Scientist: The target is an XVIPCD domain-containing protein from Xanthomonas campestris pv. translucens, or possibly one domain of it: MHQQCVAGTQALDRQLGRSPDAASACMAASLTDLAARSGLERVDRVLLSEGGRNAQAGERVFVVQGDPKDPDHRWAQMPTDEAVHTPVAQSFERLAEFDQQQALAQTQQAAMQQEVQQQAQRQGAV

The starting binder is a nanobody: DVQLVESGGGLVQPGGSLRLSCAASGDLLDFNAIGWYRQAPGKQRELVATITNFGFPNYADSVKGRFTISRDNAKNTVYLQMNSLRPEDTAVYYCNALLRRAGSPRVDYWGQGTLVTVSS

Predicted complex (target, then binder):
Amino acid sequence: MHQQCVAGTQALDRQLGRSPDAASACMAASLTDLAARSGLERVDRVLLSEGGRNAQAGERVFVVQGDPKDPDHRWAQMPTDEAVHTPVAQSFERLAEFDQQQALAQTQQAAMQQEVQQQAQRQGAV
Amino acid sequence: DVQLVESGGGLVQPGGSLRLSCAASGDLLDFNAIGWYRQAPGKQRELVATITNFGFPNYADSVKGRFTISRDNAKNTVYLQMNSLRPEDTAVYYCNALLRRAGSPRVDYWGQGTLVTVSS
């Protein structure tokens, strides 16, 4: 996830004529955290928003799974200002906390499924 | 809830033109795609054209080169310019907005429809 967000941010920097800097590192880390919490499996593109009724051009940054030309793409977004100003360490701390919560939830779900199967086996053996 | 309001339908002769409008209550950039479907009597609803939240249009083969989808993000409105209209384009045209964010199921929002009749 993080390597894909780094690559997407680097591509965005090249498109904008920017050299990678501290803002680029903050964005890549912020977008990694966003993509994970949003349930994306991969990040294929990093794009800035067009202008709209509720936002100016470039005000939001998107992580995209799939082809942006395909209506079925998956995506998540966050404010660009937040993405470039959240410290890298803070983004990774949030990501580590999220990963721990996901691991705990999976363990609890597996334990609950095993308990249901054991109860079904005992009732069926009667 | 999202509301979509179509306008611009009517009666037109073959070879004529119409422009349909779809005004959305939500921000167009918050949808994966917004566009147009049509349904003729006794037929299934079919895709006509869409435009993604990143500005990429898609067209059904039957309308390529005749129809153009566009959007005005400031007015929160999507347009379908229909040129060289044929009798087989006669249908109710529905605006559709597709939402499929990460971690969420697909949701489609539909307008009420606007009737387009192409008849000599």

Numbering runs sequentially along each chain, without an antibody scheme. What does the site look like?

Colleague: All the structures and binding effects here are computed, and none is measured. The nanobody's three binding loops, CDR1 to CDR3, gather around the target's loop from Pro68 to His73 and the following strand, which carries Arg74 and Trp75. Nearby, target Leu47, Phe62 and Val64 form a hydrophobic patch. Binder Asp27 and Asp30 make salt bridges with target Arg60, while the binder's framework meets the target loop from Glu50 to Arg53.

Scientist: Each trial changes the best design so far. What does R100D, in CDR3, do to the starting binder?

Colleague: Predicted binding is unchanged, so the change is not kept. Binder Arg100 sits near target Arg74, another positive charge. Aspartate removes that pairing but only grazes target His73, Arg74 and Trp75, so it may offer too little contact to matter.

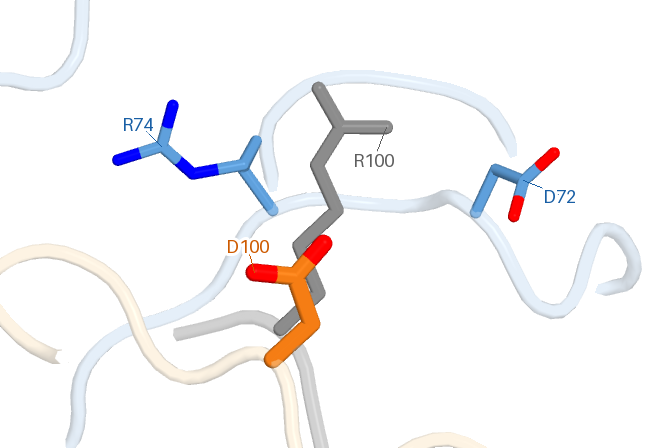
R100D is shown with target Asp72 and Arg74, with the old side chain in gray, the new one in orange and target residues in blue. In every panel, a dashed line is a polar contact in that particular model; the text goes by what most predictions agree on, which may be fewer bonds.

Scientist: What about T50H, in CDR2?

Colleague: It performs about like the start in silico, and Thr50 stays. Threonine hardly reaches target Pro71, whereas the larger histidine rests against it. Binder Thr52 loses its own contact with that proline, so the effects may cancel.

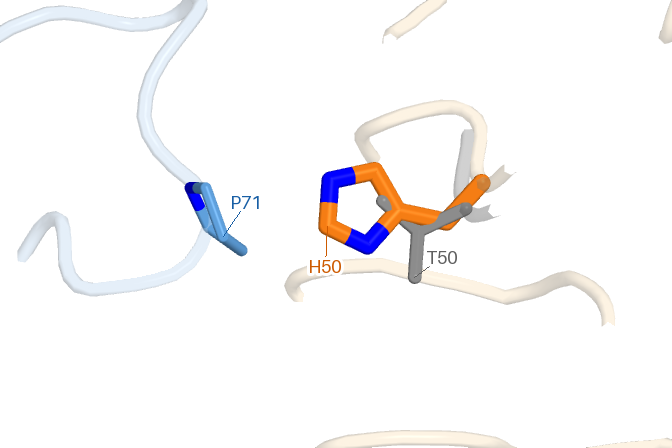
T50H is shown beside target Pro71.

Scientist: And A102G, in CDR3?

Colleague: Predicted binding is improved, making this the best design so far. Binder Ala102 lay against target Ser38 and Leu40. Glycine gives that up, keeps the backbone hydrogen bond with target Trp75 and adds one from its backbone to target Arg74. Binder Ser104 also bonds to that arginine, and binder Arg100 gains a salt bridge with target Asp72, although binder Leu29 leaves target Glu50. Glycine permits backbone angles that alanine disfavors, which may let the loop settle more closely along the strand.

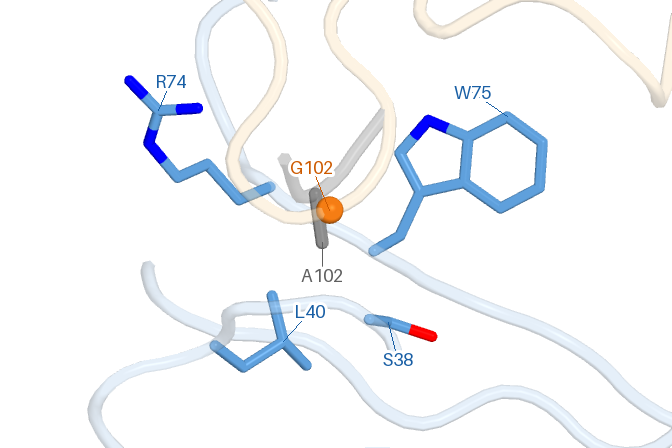
A102G is shown with target Ser38, Leu40, Arg74 and Trp75.

Scientist: With Gly102 carried forward, how does T52I in CDR2 fare?

Colleague: It underperforms by a wide margin in silico and is dropped. Binder Thr52 hydrogen-bonds to the backbone of target Pro68 and fits against Lys69 and Pro71 in the same loop. The isoleucine variant cannot be placed reliably, so its contacts are unknown. A bulkier side chain without a hydroxyl may fit poorly there.

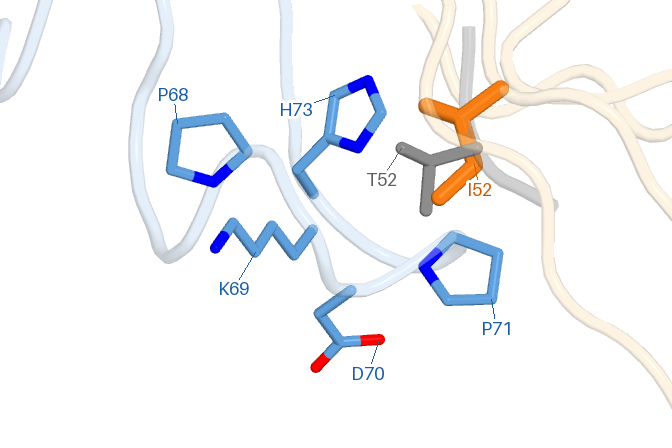
T52I is shown with the target loop from Pro68 to His73.

Scientist: What happens with F54N, also in CDR2?

Colleague: The modelled interaction gets much weaker, so binder Phe54 stays. Its ring spans target Leu47, Phe62, Val64, Pro68 and His73, of which asparagine reaches only Leu47. Hydrogen bonds from binder Asp30, Thr52 and Ser104 disappear too. A small polar amide is probably a poor cover for this largely hydrophobic surface.

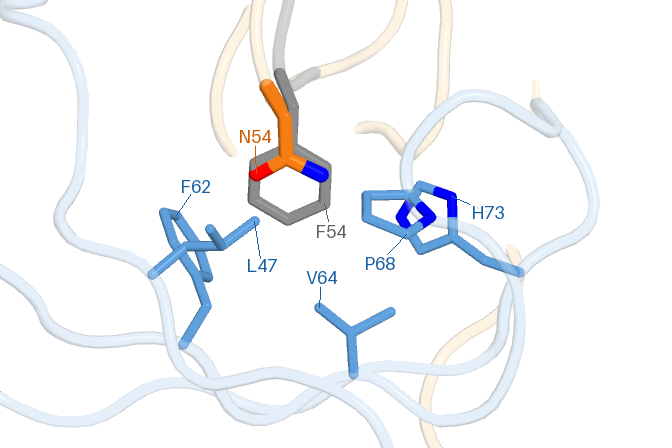
F54N is shown among target Leu47, Phe62, Val64, Pro68 and His73.

Scientist: And leucine at that position, F54L?

Colleague: Predicted binding is again greatly reduced, and the change is discarded. Leucine preserves most of the ring's contacts but misses target Val64, and binder Ser104 loses its bond to target Arg74. New contacts from binder Thr52 to target His73 and binder Asn53 to target Phe62 do not compensate. Hydrophobicity alone seems insufficient, and the ring's reach and flat shape probably matter.

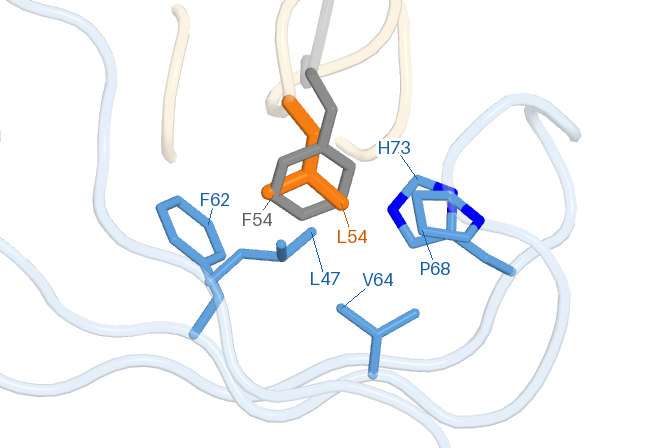
F54L is shown among target Leu47, Phe62, Val64, Pro68 and His73.

Scientist: How does L98Y, in CDR3, compare?

Colleague: It underperforms the best design so far in silico, so Leu98 remains. Both side chains touch target Pro71, and tyrosine adds hydrogen bonds to that residue's backbone and to target Asp72. Binder Leu99 gains contact with target Trp75, while binder Ala33 loses the proline. These contacts do not readily explain the decline, but they show that extra hydrogen bonds need not help.

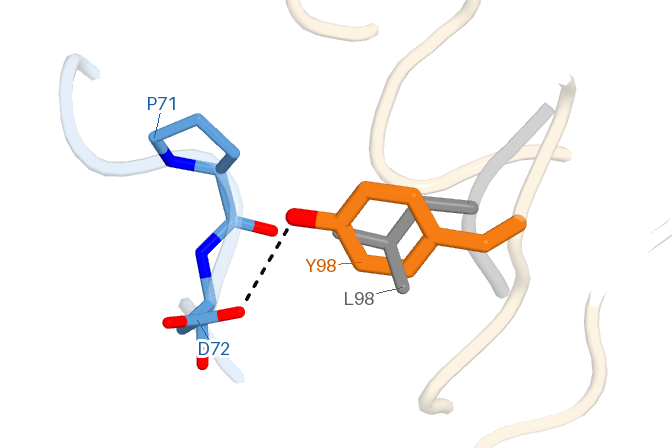
L98Y is shown beside target Pro71 and Asp72.

Scientist: Back in CDR2, what does T52F do?

Colleague: Predicted binding is sharply reduced, and Thr52 is retained. As with isoleucine, there is no trustworthy arrangement to compare with threonine's fit against target Pro68, Lys69 and Pro71. Both replacements are larger and nonpolar, so crowding is a plausible but unconfirmed cause.

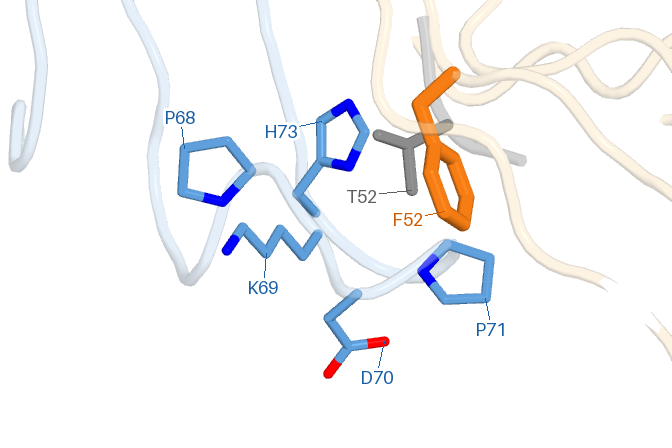
T52F is shown with the target loop from Pro68 to His73.

Scientist: What about R106P, in CDR3?

Colleague: The modelled interaction gets weaker, so the change is not carried forward. Binder Arg106 forms a salt bridge with target Asp72, whereas proline makes no lasting contact. Binder Arg100 also loses its bridge to that aspartate, and binder Ser104 its bond to target Arg74. Both the missing charge and proline's constrained backbone could contribute.

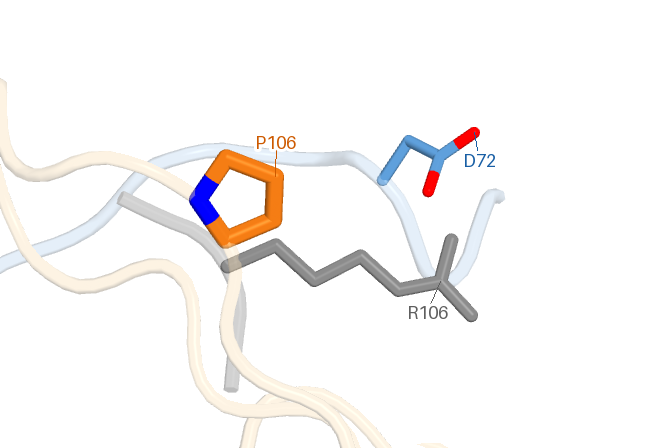
R106P is shown with target Asp72.

Scientist: And N32V, in CDR1?

Colleague: It underperforms heavily in silico and is set aside. Binder Asn32 hydrogen-bonds to target Trp75 and to the backbone of target Pro71 and His73. Valine touches the histidine and tryptophan, but its side chain cannot make those bonds. Elsewhere, binder Asp30, Leu98 and Arg106 lose contacts, though binder Arg100 gains a backbone bond to target Trp75. The amide appears to anchor this part of the interface.

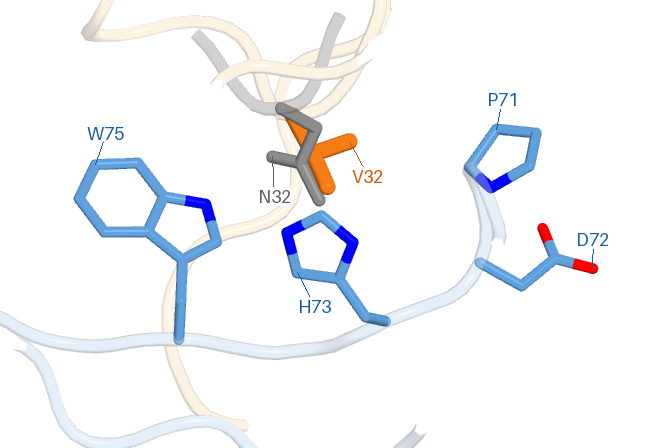
N32V is shown with target Pro71, Asp72, His73 and Trp75.

Scientist: What comes of S104E, in CDR3?

Colleague: Predicted binding stays level, and Ser104 is kept. Either residue bonds to target Arg74 through its backbone. Glutamate forms no salt bridge with it, which may be why the added charge brings nothing.

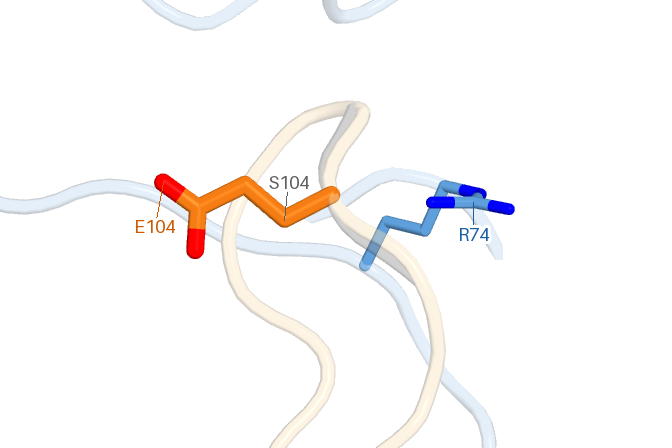
S104E is shown beside target Arg74.

Scientist: How about N53Q, in CDR2?

Colleague: The modelled interaction gets stronger, and this becomes the best design so far. Binder Asn53 hydrogen-bonded to target His73. Glutamine, one methylene longer, bonds to both target His73 and Trp75 and lies against them. Binder Asn32 shifts its packing from the tryptophan to the histidine. The extra reach seems to outweigh losing the links from binder Asp30 to target Gln77 and, as a salt bridge, from binder Arg100 to target Asp72.

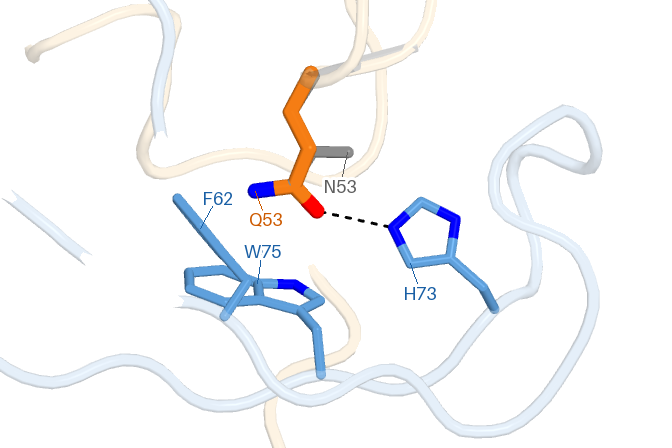
N53Q is shown with target Phe62, His73 and Trp75.

Scientist: With Gln53 and Gly102 in place, what does S104Q do?

Colleague: It makes no appreciable difference in silico and is not adopted. The backbone bond to target Arg74 persists, as it did with glutamate, suggesting that this position contributes mainly through its main chain.

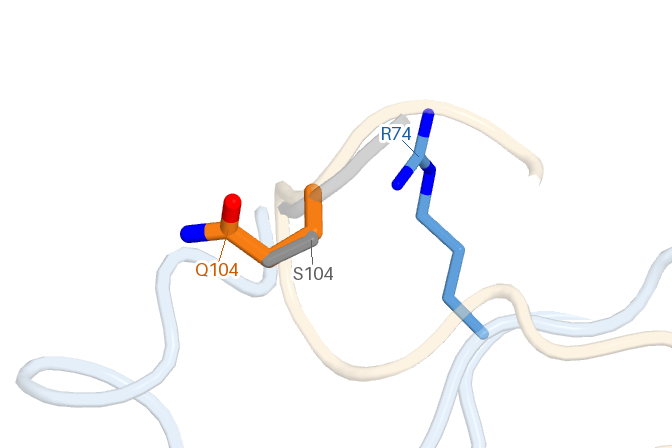
S104Q is shown beside target Arg74.

Scientist: And F56D, in CDR2?

Colleague: Predicted binding is essentially unchanged, so Phe56 stays. The ring touches target Pro68 and Lys69, while aspartate keeps only the lysine contact. Binder Thr52 also loses its hydrogen bond to target Pro68. This ring seems far more dispensable than binder Phe54, and losing the threonine's bond may not by itself explain the results at position 52.

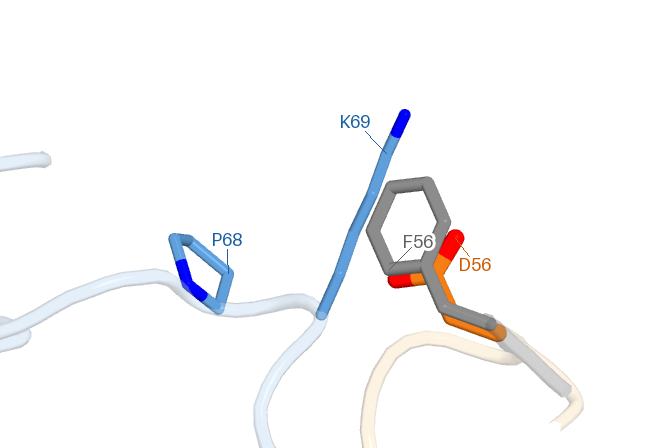
F56D is shown with target Pro68 and Lys69.

Scientist: What does L98D do in CDR3?

Colleague: It reduces predicted binding and is rejected. Leucine's contact with target Pro71 gives way to a negative charge near target Asp72. Binder Arg106 loses its salt bridge to that residue, though binder Arg100 swaps a hydrogen bond for a bridge there and binder Leu99 gains contact with target Trp75. Repulsion and lost packing are likely causes. Given the tyrosine result, a medium-sized nonpolar residue seems to suit this spot.

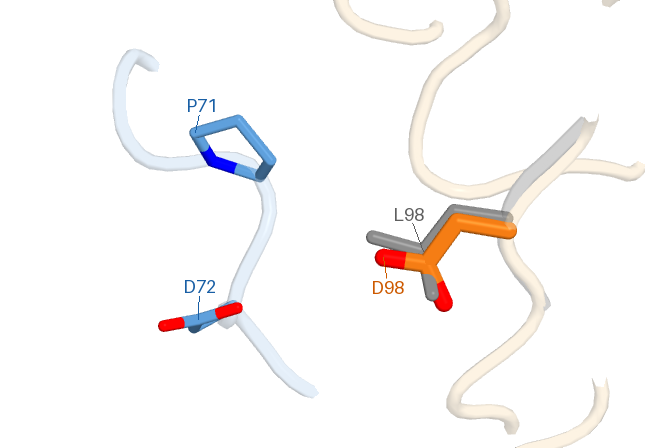
L98D is shown beside target Pro71 and Asp72.

Scientist: How does N58L, in CDR2, fare?

Colleague: The modelled interaction is about as strong as before, and Asn58 remains. A hydrogen bond to the backbone of target Lys69 is exchanged for nonpolar contact with target Pro71, apparently an even trade.

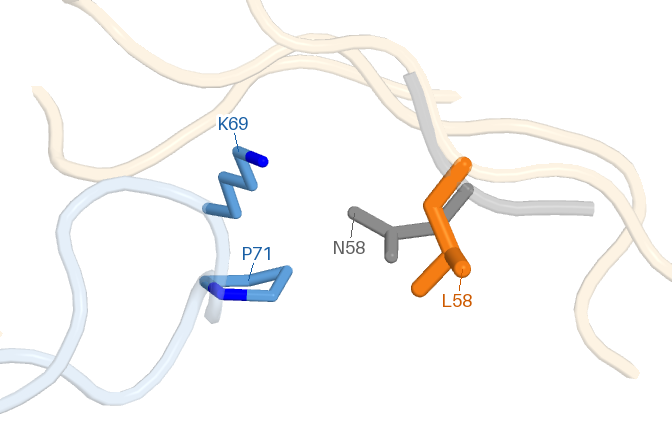
N58L is shown with target Lys69 and Pro71.

Scientist: And R101M, in CDR3?

Colleague: It roughly ties with the best design so far in silico, so Arg101 stays. Both side chains lie against target Trp75, which suggests that this contact does not need the positive charge.

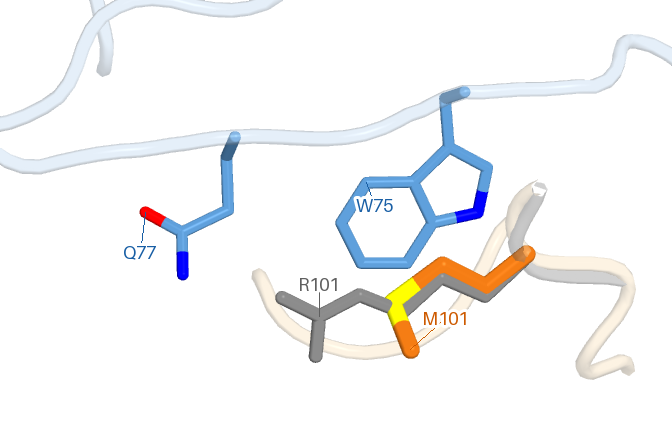
R101M is shown with target Trp75 and Gln77.

Scientist: Which design is best overall?

Colleague: The one carrying A102G and N53Q. It far outperforms the start in silico, and its interface is predicted with confidence. Its sequence is: DVQLVESGGGLVQPGGSLRLSCAASGDLLDFNAIGWYRQAPGKQRELVATITQFGFPNYADSVKGRFTISRDNAKNTVYLQMNSLRPEDTAVYYCNALLRRGGSPRVDYWGQGTLVTVSS

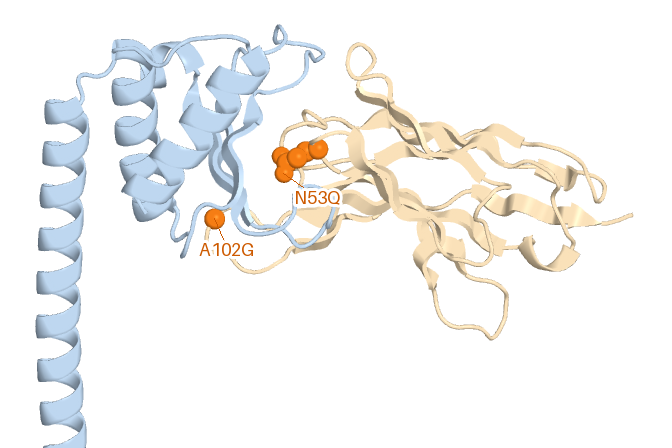
The whole final complex is shown with the target in pale blue, the binder in pale orange and the changed residues, N53Q and A102G, as orange spheres.

Scientist: So what does this target want from a binder?

Colleague: The predictions favor an aromatic ring at binder position 54, covering the patch around target Leu47, Phe62 and Val64. Around target His73 and Trp75 they favor hydrogen-bonding amides, with asparagine at binder position 32 and the longer glutamine at 53. Binder Thr52 and Leu98 suit the loop around target Pro71, binder Arg106 supplies a positive partner for target Asp72, and binder Gly102 appears to help the CDR3 backbone meet target Arg74 and Trp75.

On the binder, they disfavor larger nonpolar residues at 52, smaller nonaromatic ones at 54, valine at 32, tyrosine or a negative charge at 98, and proline at 106. Positions 50, 56, 58, 100, 101 and 104 tolerate the replacements tried, with no predicted gain.